Student: A lone tryptophan stands out in this site on a bacterial DUF1844 domain-containing protein, and an 84-residue minibinder is modelled against it.

The target is: MSENNQKSEALFMQLVLTFQMAAWQQMGKIKNPLTDKVERDLYQAQYSIDILEMLRSKTAGNLNDNEKQFLNKILSELQLNYIDEMSKEKKEREQKKETVKEEQGAEVKEEEKETAVKEKDEKNQEEKPKKSQKTGGEKSRRKSSKK

The starting binder is: NEDLEKEALDAIEILMKYFPDNPLINYLARFLMSIIEQKAKAEEDDDDDDDDDDEEEEEFLEKIIEDFIKGFKVLIKVYEKENQ

Computed backbone of the complex, before any changes:
């Protein structure tokens, strides 16, 4: 009934929204609005969800019905989608391992050749003579001879 | 529904008038605007081939927008009473 209860409810919902958005963004379900890119970091998403679970545990018995329903609905959706995203990431890693194995066979052969070439270039470059400042001006040849 | 998105944008505009440089309100406003844009893109891609996936994304984003509206409206009511 009092204004203080409504203000507390409003602030509680804002706190929950903050970590809800962080978790969705960290799962790659919405864009990071600061970078404008879809980014995924499921370890950070777990942390954001853990904060909301901790909030639910520490506020147990002190939430009104609106606060409780808001937090429980949001946590249920986050937890279900987190499990789904973990499964997708695991499948993506397994598919990526297969592709890397095929490319690694070809790349290993190519990489060894390039590494050897780079080593030769570095050693050849050590010979210097850099001071070729030849004042070179001598290009000597003075082009004027050609016409 | 576009009425839902307009309601959310109206609510965040009011909150930003009450809290013009509040970093948490600005942070949440950026998420809301990005989600509305993402939902608009999902609606533009309504080719029949992927209808189920597009409808699930639209419903997902609408539920998030509803969460914003619920939280923002309660906050607006509190601070409108304090300005009276």
């Amino acid at each position: 009934m009092s204004e203080n209860n409504q203000k507390s409810e409003a602030l509680f919902m804002q706190l929950v929204l903050t970590f809800q958005m962080a978790a969705w963004q960290q799962m790659g379900k919405i864009k990071n609005p600061l970078t404008d890119k879809v980014e995924r970091d499921l370890y950070q998403a777990q942390y954001s969800i853990d904060i909301l679970e901790m909030l639910r545990s520490k506020t147990a018995g002190n939430l009104n019905d609106n606060e409780k329903q808001f937090l429980n609905k949001i946590l249920s959706e986050l937890q279900l989608n987190y499990i789904d995203e973990m499964s997708k990431e695991k499948k993506e890693r397994e598919q990526k391992k297969e592709t890397v194995k095929e490319e690694q066979g070809a790349e290993v052969k190519e990489e060894e050749k390039e590494t050897a070439v780079k080593e030769k270039d570095e050693k050849n470059q050590e010979e210097k003579p850099k001071k070729s400042q030849k004042t070179g001006g001598e290009k000597s040849r003075r082009k004027s001879s050609k016409k | 529904n576009e009425d839902l998105e307009k309601e959310a944008l109206d609510a965040i505009e009011i909150l930003m008038k009450y809290f013009p440089d509040n970093p948490l309100i600005n942070y949440l406003a950026r998420f809301l605007m990005s989600i509305i844009e993402q939902k608009a893109k999902a609606e533009e891609d309504d080719d029949d081939d992927d209808d189920d996936d597009d409808e699930e994304e639209e419903e997902f984003l609408e539920k998030i927008i509803e969460d914003f509206i619920k939280g923002f409206k309660v906050l607006i009511k509190v601070y409108e009473k304090e300005n009276q």

How do they meet?

Tutor: The binder's second and third helices cover a largely helical surface that includes that tryptophan, W24, along with L17, M21 and a loop from K29 to L34. All the structures and binding effects we discuss are computed, and none is measured.

Student: The first candidate mutates the binder with D67E and K81E. D67 hydrogen-bonds to target Q20, rests against F70 and I74, and forms a salt bridge with K73 near E77. K81 only grazes target E3 and Q6.

Tutor: Predicted binding is much weaker. E67 keeps Q20 and F70 but loses the salt bridge and I74, while E81 puts a negative charge near target E3. Contacts with target Q14 also disappear. Either mutation could be responsible, and the starting design remains the current lead.

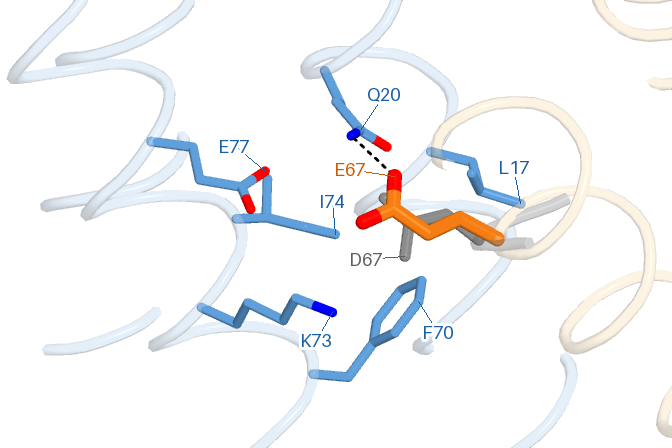
D67E near target Q20, F70, K73 and E77, with the old side chain gray, the new one orange and target residues blue. Here and below, any dashes link polar atoms that lie close in one sampled model; the text goes by what most predictions agree on, which may be fewer bonds.

Student: What about E82L? That glutamate forms a salt bridge with target K7.

Tutor: Predicted binding is about the same, so E82 stays. Leucine merely brushes target E3 and K7, which suggests the salt bridge contributes little.

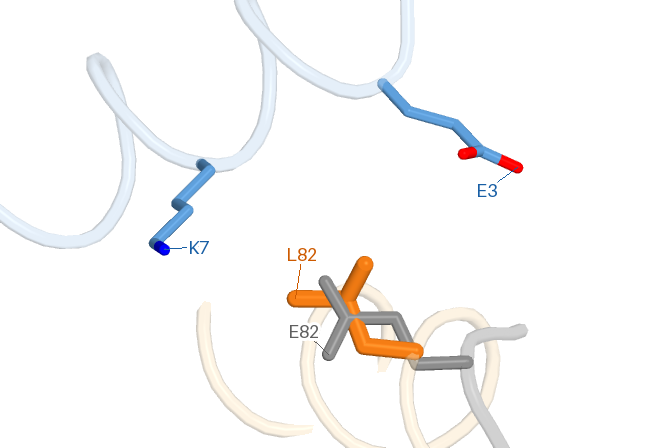
E82L beside target E3 and K7.

Student: Next come S34K and I64M. S34 hardly reaches target K31, while I64 sits against target M21 and W24.

Tutor: The pair weakens predicted binding and is dropped. K34 gains target P33 and a salt bridge with D36, and M64 extends to I30, though binder G71 loses its backbone hydrogen bond to Q14. A flexible methionine may fit less well than isoleucine, but the two effects cannot be separated.

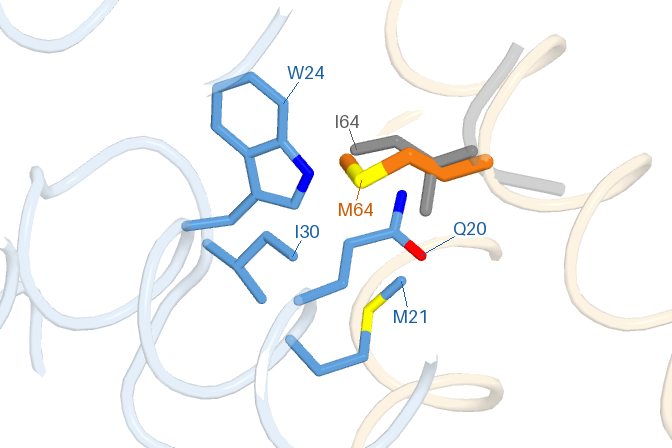
I64M among target M21, W24 and I30.

Student: And F31Q? The phenylalanine lies against target M21, Q25, I30 and P33.

Tutor: Predicted binding is stronger, making this the current lead. Q31 retains M21 and P33 and hydrogen-bonds to Q25. Binder Q38 also gains a hydrogen bond to the backbone of target K31, although those from D67 and G71 are lost. Glutamine probably suits this partly polar spot because its carbon chain can meet nonpolar neighbors while its amide pairs with Q25.

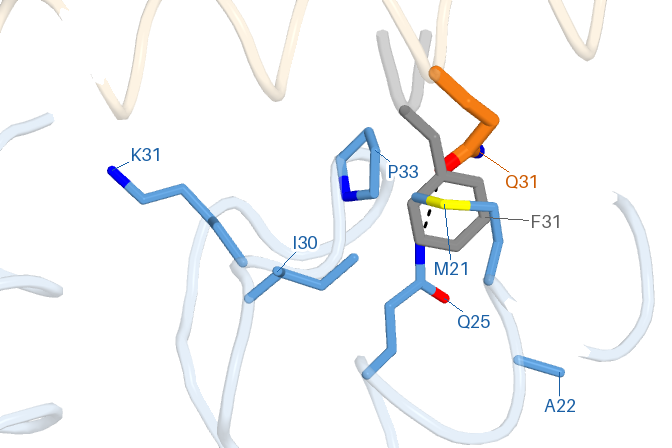
F31Q with target M21, Q25, I30 and P33.

Student: F68Y adds a hydroxyl to a ring that rests on target L17 and M21. What happens?

Tutor: It comes out weaker in predicted binding, so F68 stays. Tyrosine touches the same residues, and binder D67 regains its bond to target Q20. The likely cost is placing a polar group in a greasy patch.

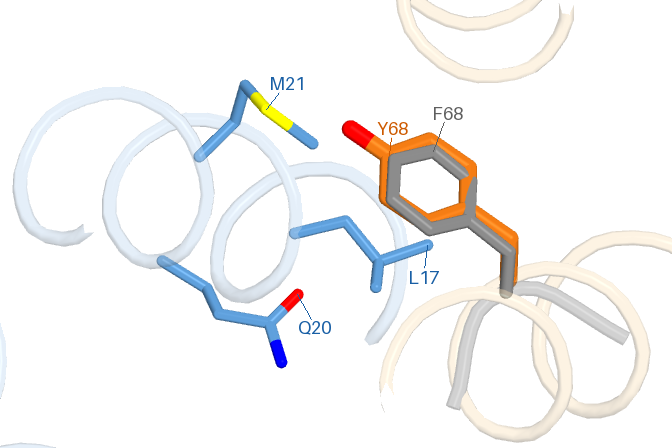
F68Y near target L17, Q20 and M21.

Student: How about K41E with D45E? Neither position has a consistent target contact in the current lead.

Tutor: Predicted binding hardly moves, and neither is kept. The glutamates find no lasting partners either, which may be why even a charge reversal matters so little.

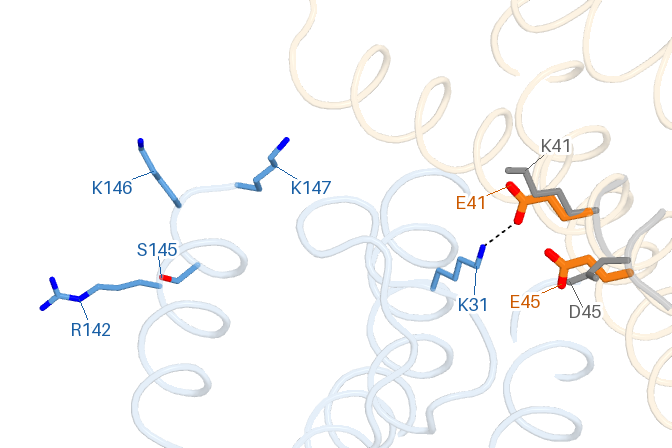
K41E and D45E with target K31, R142, K146 and K147.

Student: Now D45S is paired with F68H. D45 has no regular partner, and F68 covers target L17 and M21.

Tutor: Here predicted binding is far weaker, and the pair is discarded. H68 still meets L17 and M21, but the binder shifts its position. S45 makes no lasting contact, so I suspect the polar histidine, although it is not tested alone.

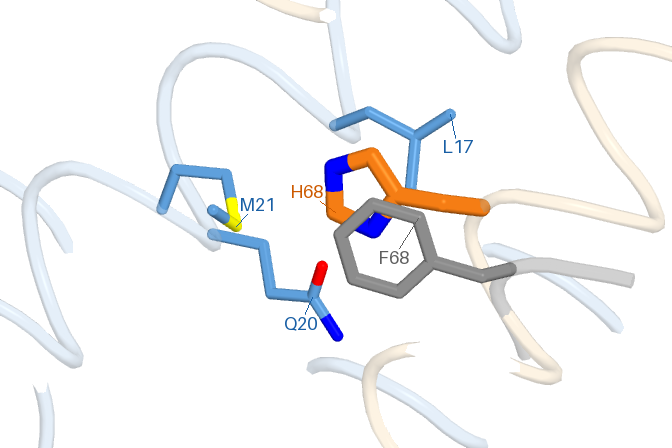
F68H near target L17, Q20 and M21.

Student: What does F60L do? F60 leans on target W24, K29 and I30.

Tutor: It leaves predicted binding essentially unchanged, and the current lead keeps F60. Leucine holds W24 and K29 while giving up I30, so a smaller hydrophobic side chain seems sufficient.

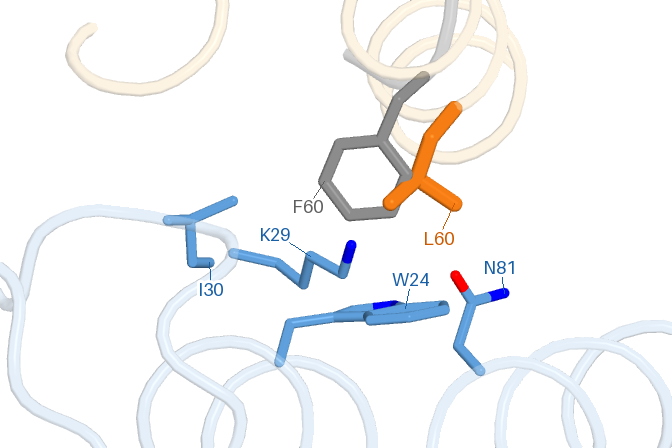
F60L beside target W24, K29 and I30.

Student: Then there is E82P. By now E82 only skims target K7.

Tutor: Predicted binding is much weaker, so proline is not adopted. P82 has no stable contact, and binder F68 loses target L17. Since leucine was tolerated here, the backbone is the likelier problem: proline lacks the amide hydrogen a helix uses and may distort its end.

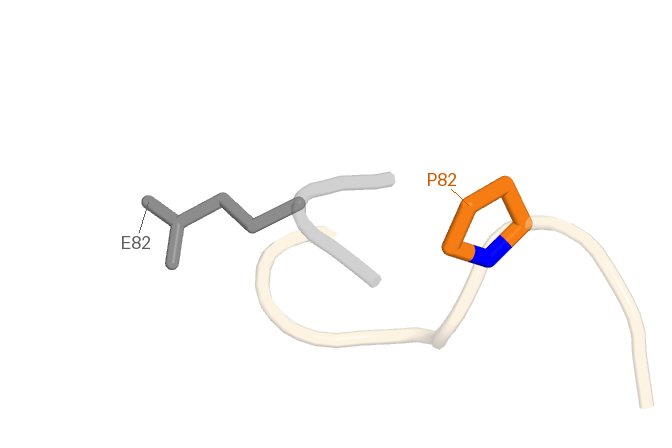
E82P, with the old binder laid onto the new pose and no target residue close enough to draw.

Student: Suppose F60L comes with F68P. Those phenylalanines cover target W24, K29 and I30, and L17 and M21, respectively.

Tutor: The pair is far weaker in predicted binding and is set aside. No reliable bound arrangement emerges, so there are no new contacts to read. F60L alone was neutral, which points to proline, probably disrupting the third helix while removing a hydrophobic side chain.

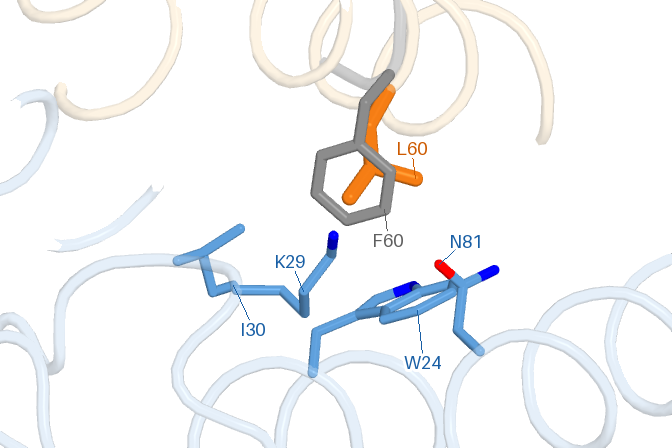
F60L near target W24, K29 and I30, with the variant laid onto the earlier design's pose.

Student: The next candidate has D53E and K63S. D53 makes no sustained contact, and K63 just reaches target K73 and E77.

Tutor: Together they give stronger predicted binding, and both enter the current lead alongside Q31. S63 hydrogen-bonds to K73 and E77, while E53 has no consistent partner. A small hydroxyl can accept a bond from lysine and donate one to glutamate, without bringing another positive charge near K73. That is plausible, but no candidate isolates the serine.

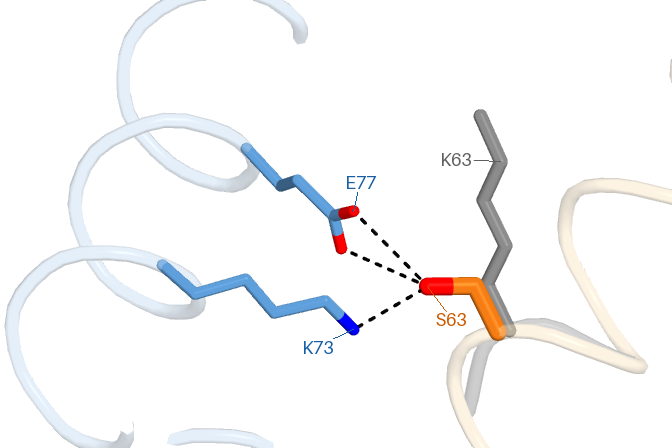
K63S beside target K73 and E77.

Student: And K81N, where the lysine brushes target Q6?

Tutor: There is no real change in predicted binding, so K81 remains. Asparagine hydrogen-bonds to Q6, but a bond near the helix end may simply replace one with water.

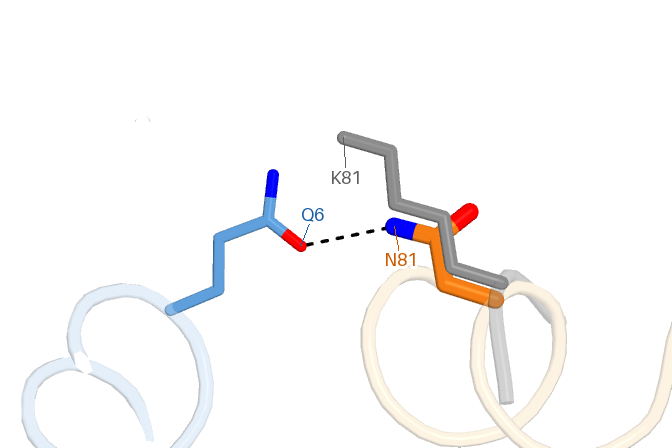
K81N beside target Q6.

Student: What of L28S with I64L? L28 contacts target Q14 and L17, and I64 contacts W24.

Tutor: Weaker predicted binding keeps this pair out. S28 loses its grip on the target, while L64 touches M21 and W24. Binder Y27 gains target Q25, P33 and L34, but Q31 loses M21 and its bond to Q25. Uncovering L17 could be the cost, as could the altered shape at position 64.

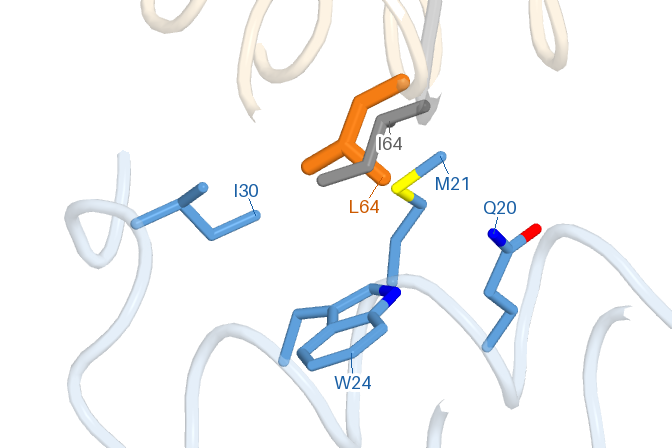
I64L among target M21, W24 and I30.

Student: F68M replaces the ring on target L17 and M21 with a flexible chain. How does it fare?

Tutor: Predicted binding stays about level, and F68 is retained. Methionine keeps M21 but not L17. Set beside the tyrosine result, this suggests that nonpolar character matters more here than an aromatic ring.

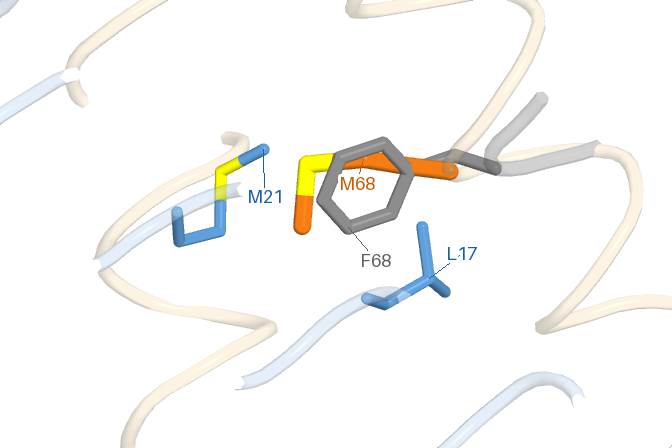
F68M with target L17 and M21.

Student: What about I64H, at the isoleucine resting on target W24?

Tutor: Predicted binding becomes much weaker, with no trustworthy placement of the binder, so I64 stays. A flat, polar ring probably fits poorly beside W24 and M21. Every candidate that changes I64 has fallen behind, though only this one changes it alone.

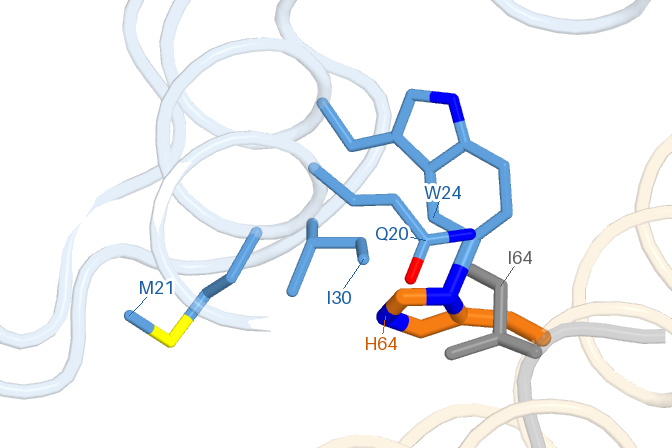
I64H among target M21, W24 and I30.

Student: Next is L61Y. The leucine has only a glancing contact with target I30.

Tutor: This strengthens predicted binding, and Y61 joins the current lead. Tyrosine only lightly touches target K29 and I30, so the contacts don't explain the gain. Its larger ring might shelter the edge of the loop or support the binder's own fold.

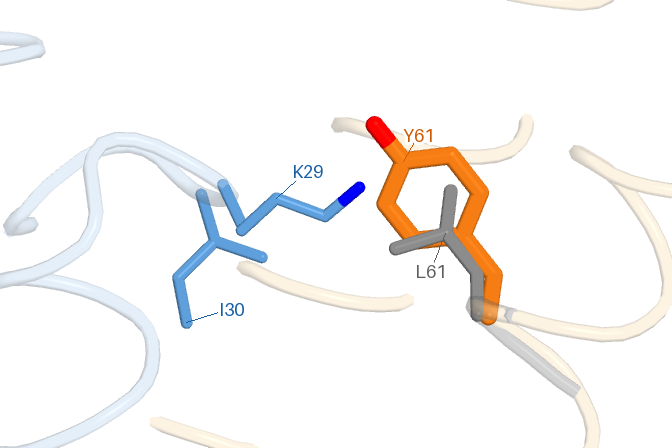
L61Y near target K29 and I30.

Student: How do Y27L and L75Q do together? Y27 grazes target T18 and L34, and L75 sits on A10.

Tutor: Predicted binding is much the same, and neither carries forward. L27 has no lasting contact, while Q75 keeps A10 and hydrogen-bonds to target Q14. Binder Q31 loses its Q25 bond and its P33 contact, so gains and losses may cancel.

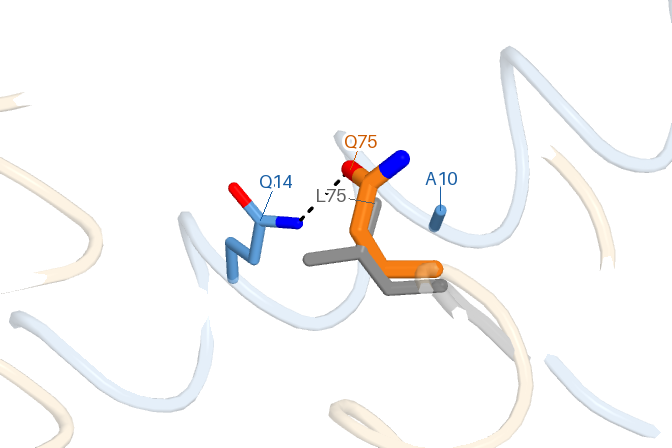
L75Q beside target A10 and Q14.

Student: And K70T? The binder's K70 lies along target M13 and F70.

Tutor: That is about neutral for predicted binding, so the lysine stays. Threonine meets the same residues, suggesting that this contact relies on side-chain carbons more than on charge.

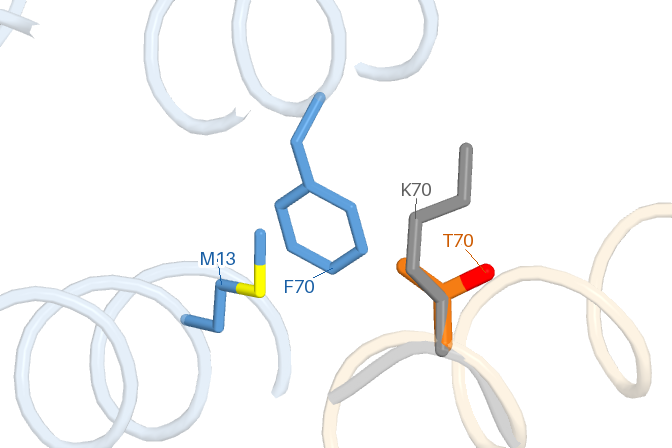
K70T with target M13 and F70.

Student: What happens with Y61E, given the tyrosine's light contact with target K29 and I30?

Tutor: Predicted binding is weaker, and Y61 is kept. Glutamate makes no sustained contact, even with the positively charged K29. Across leucine, tyrosine and glutamate, a large uncharged side chain seems preferred, though the reason remains uncertain.

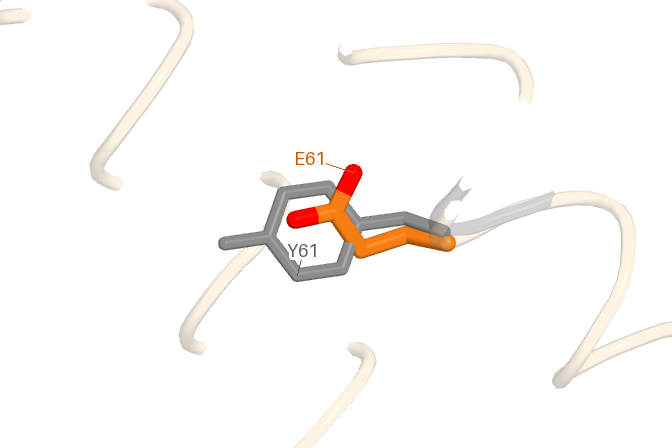
Y61E, with the old binder laid onto the new pose and no target residue near enough to show.

Student: Which design comes out best overall?

Tutor: The one carrying F31Q, D53E, L61Y and K63S. Its predicted binding is far stronger than the start's, and its interface is modelled with confidence.

Its sequence is: NEDLEKEALDAIEILMKYFPDNPLINYLARQLMSIIEQKAKAEEDDDDDDDDEDEEEEEFYESIIEDFIKGFKVLIKVYEKENQ

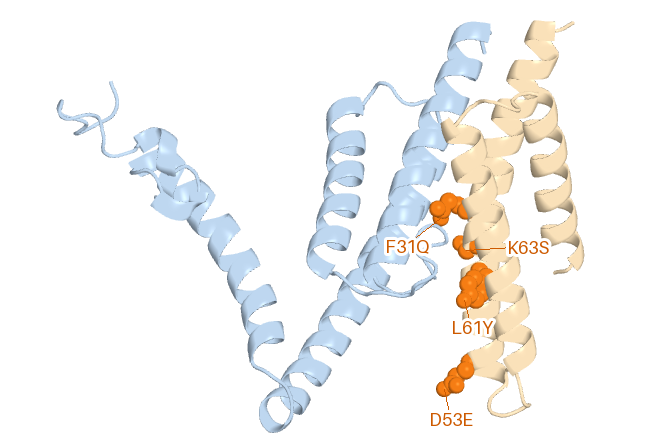
The whole final complex, with the target pale blue, the binder pale orange and side chains that differ from the start as orange spheres.

Student: So what does this target want from a binder?

Tutor: The predictions favor nonpolar cover for target L17, M21 and W24, supplied by binder L28, I35, F60, I64 and F68. Isoleucine looks best at 64, while 60 tolerates leucine and 68 tolerates methionine. Farther along, binder K70, V74, L75 and V78 cover the target helix from Q6 to M13.

Around that core, they favor glutamine at binder position 31 facing target Q25, tyrosine at 61 near the loop, and probably serine at 63 between target K73 and E77. Keeping D67 for its salt bridge with K73 looks prudent, although that evidence comes from a paired mutation.

They disfavor polar rings at binder positions 64 and 68, glutamate at 61, and proline in the third helix, even near its end. An extra contact at the rim, such as a hydrogen bond to target Q6, is not in itself expected to strengthen binding.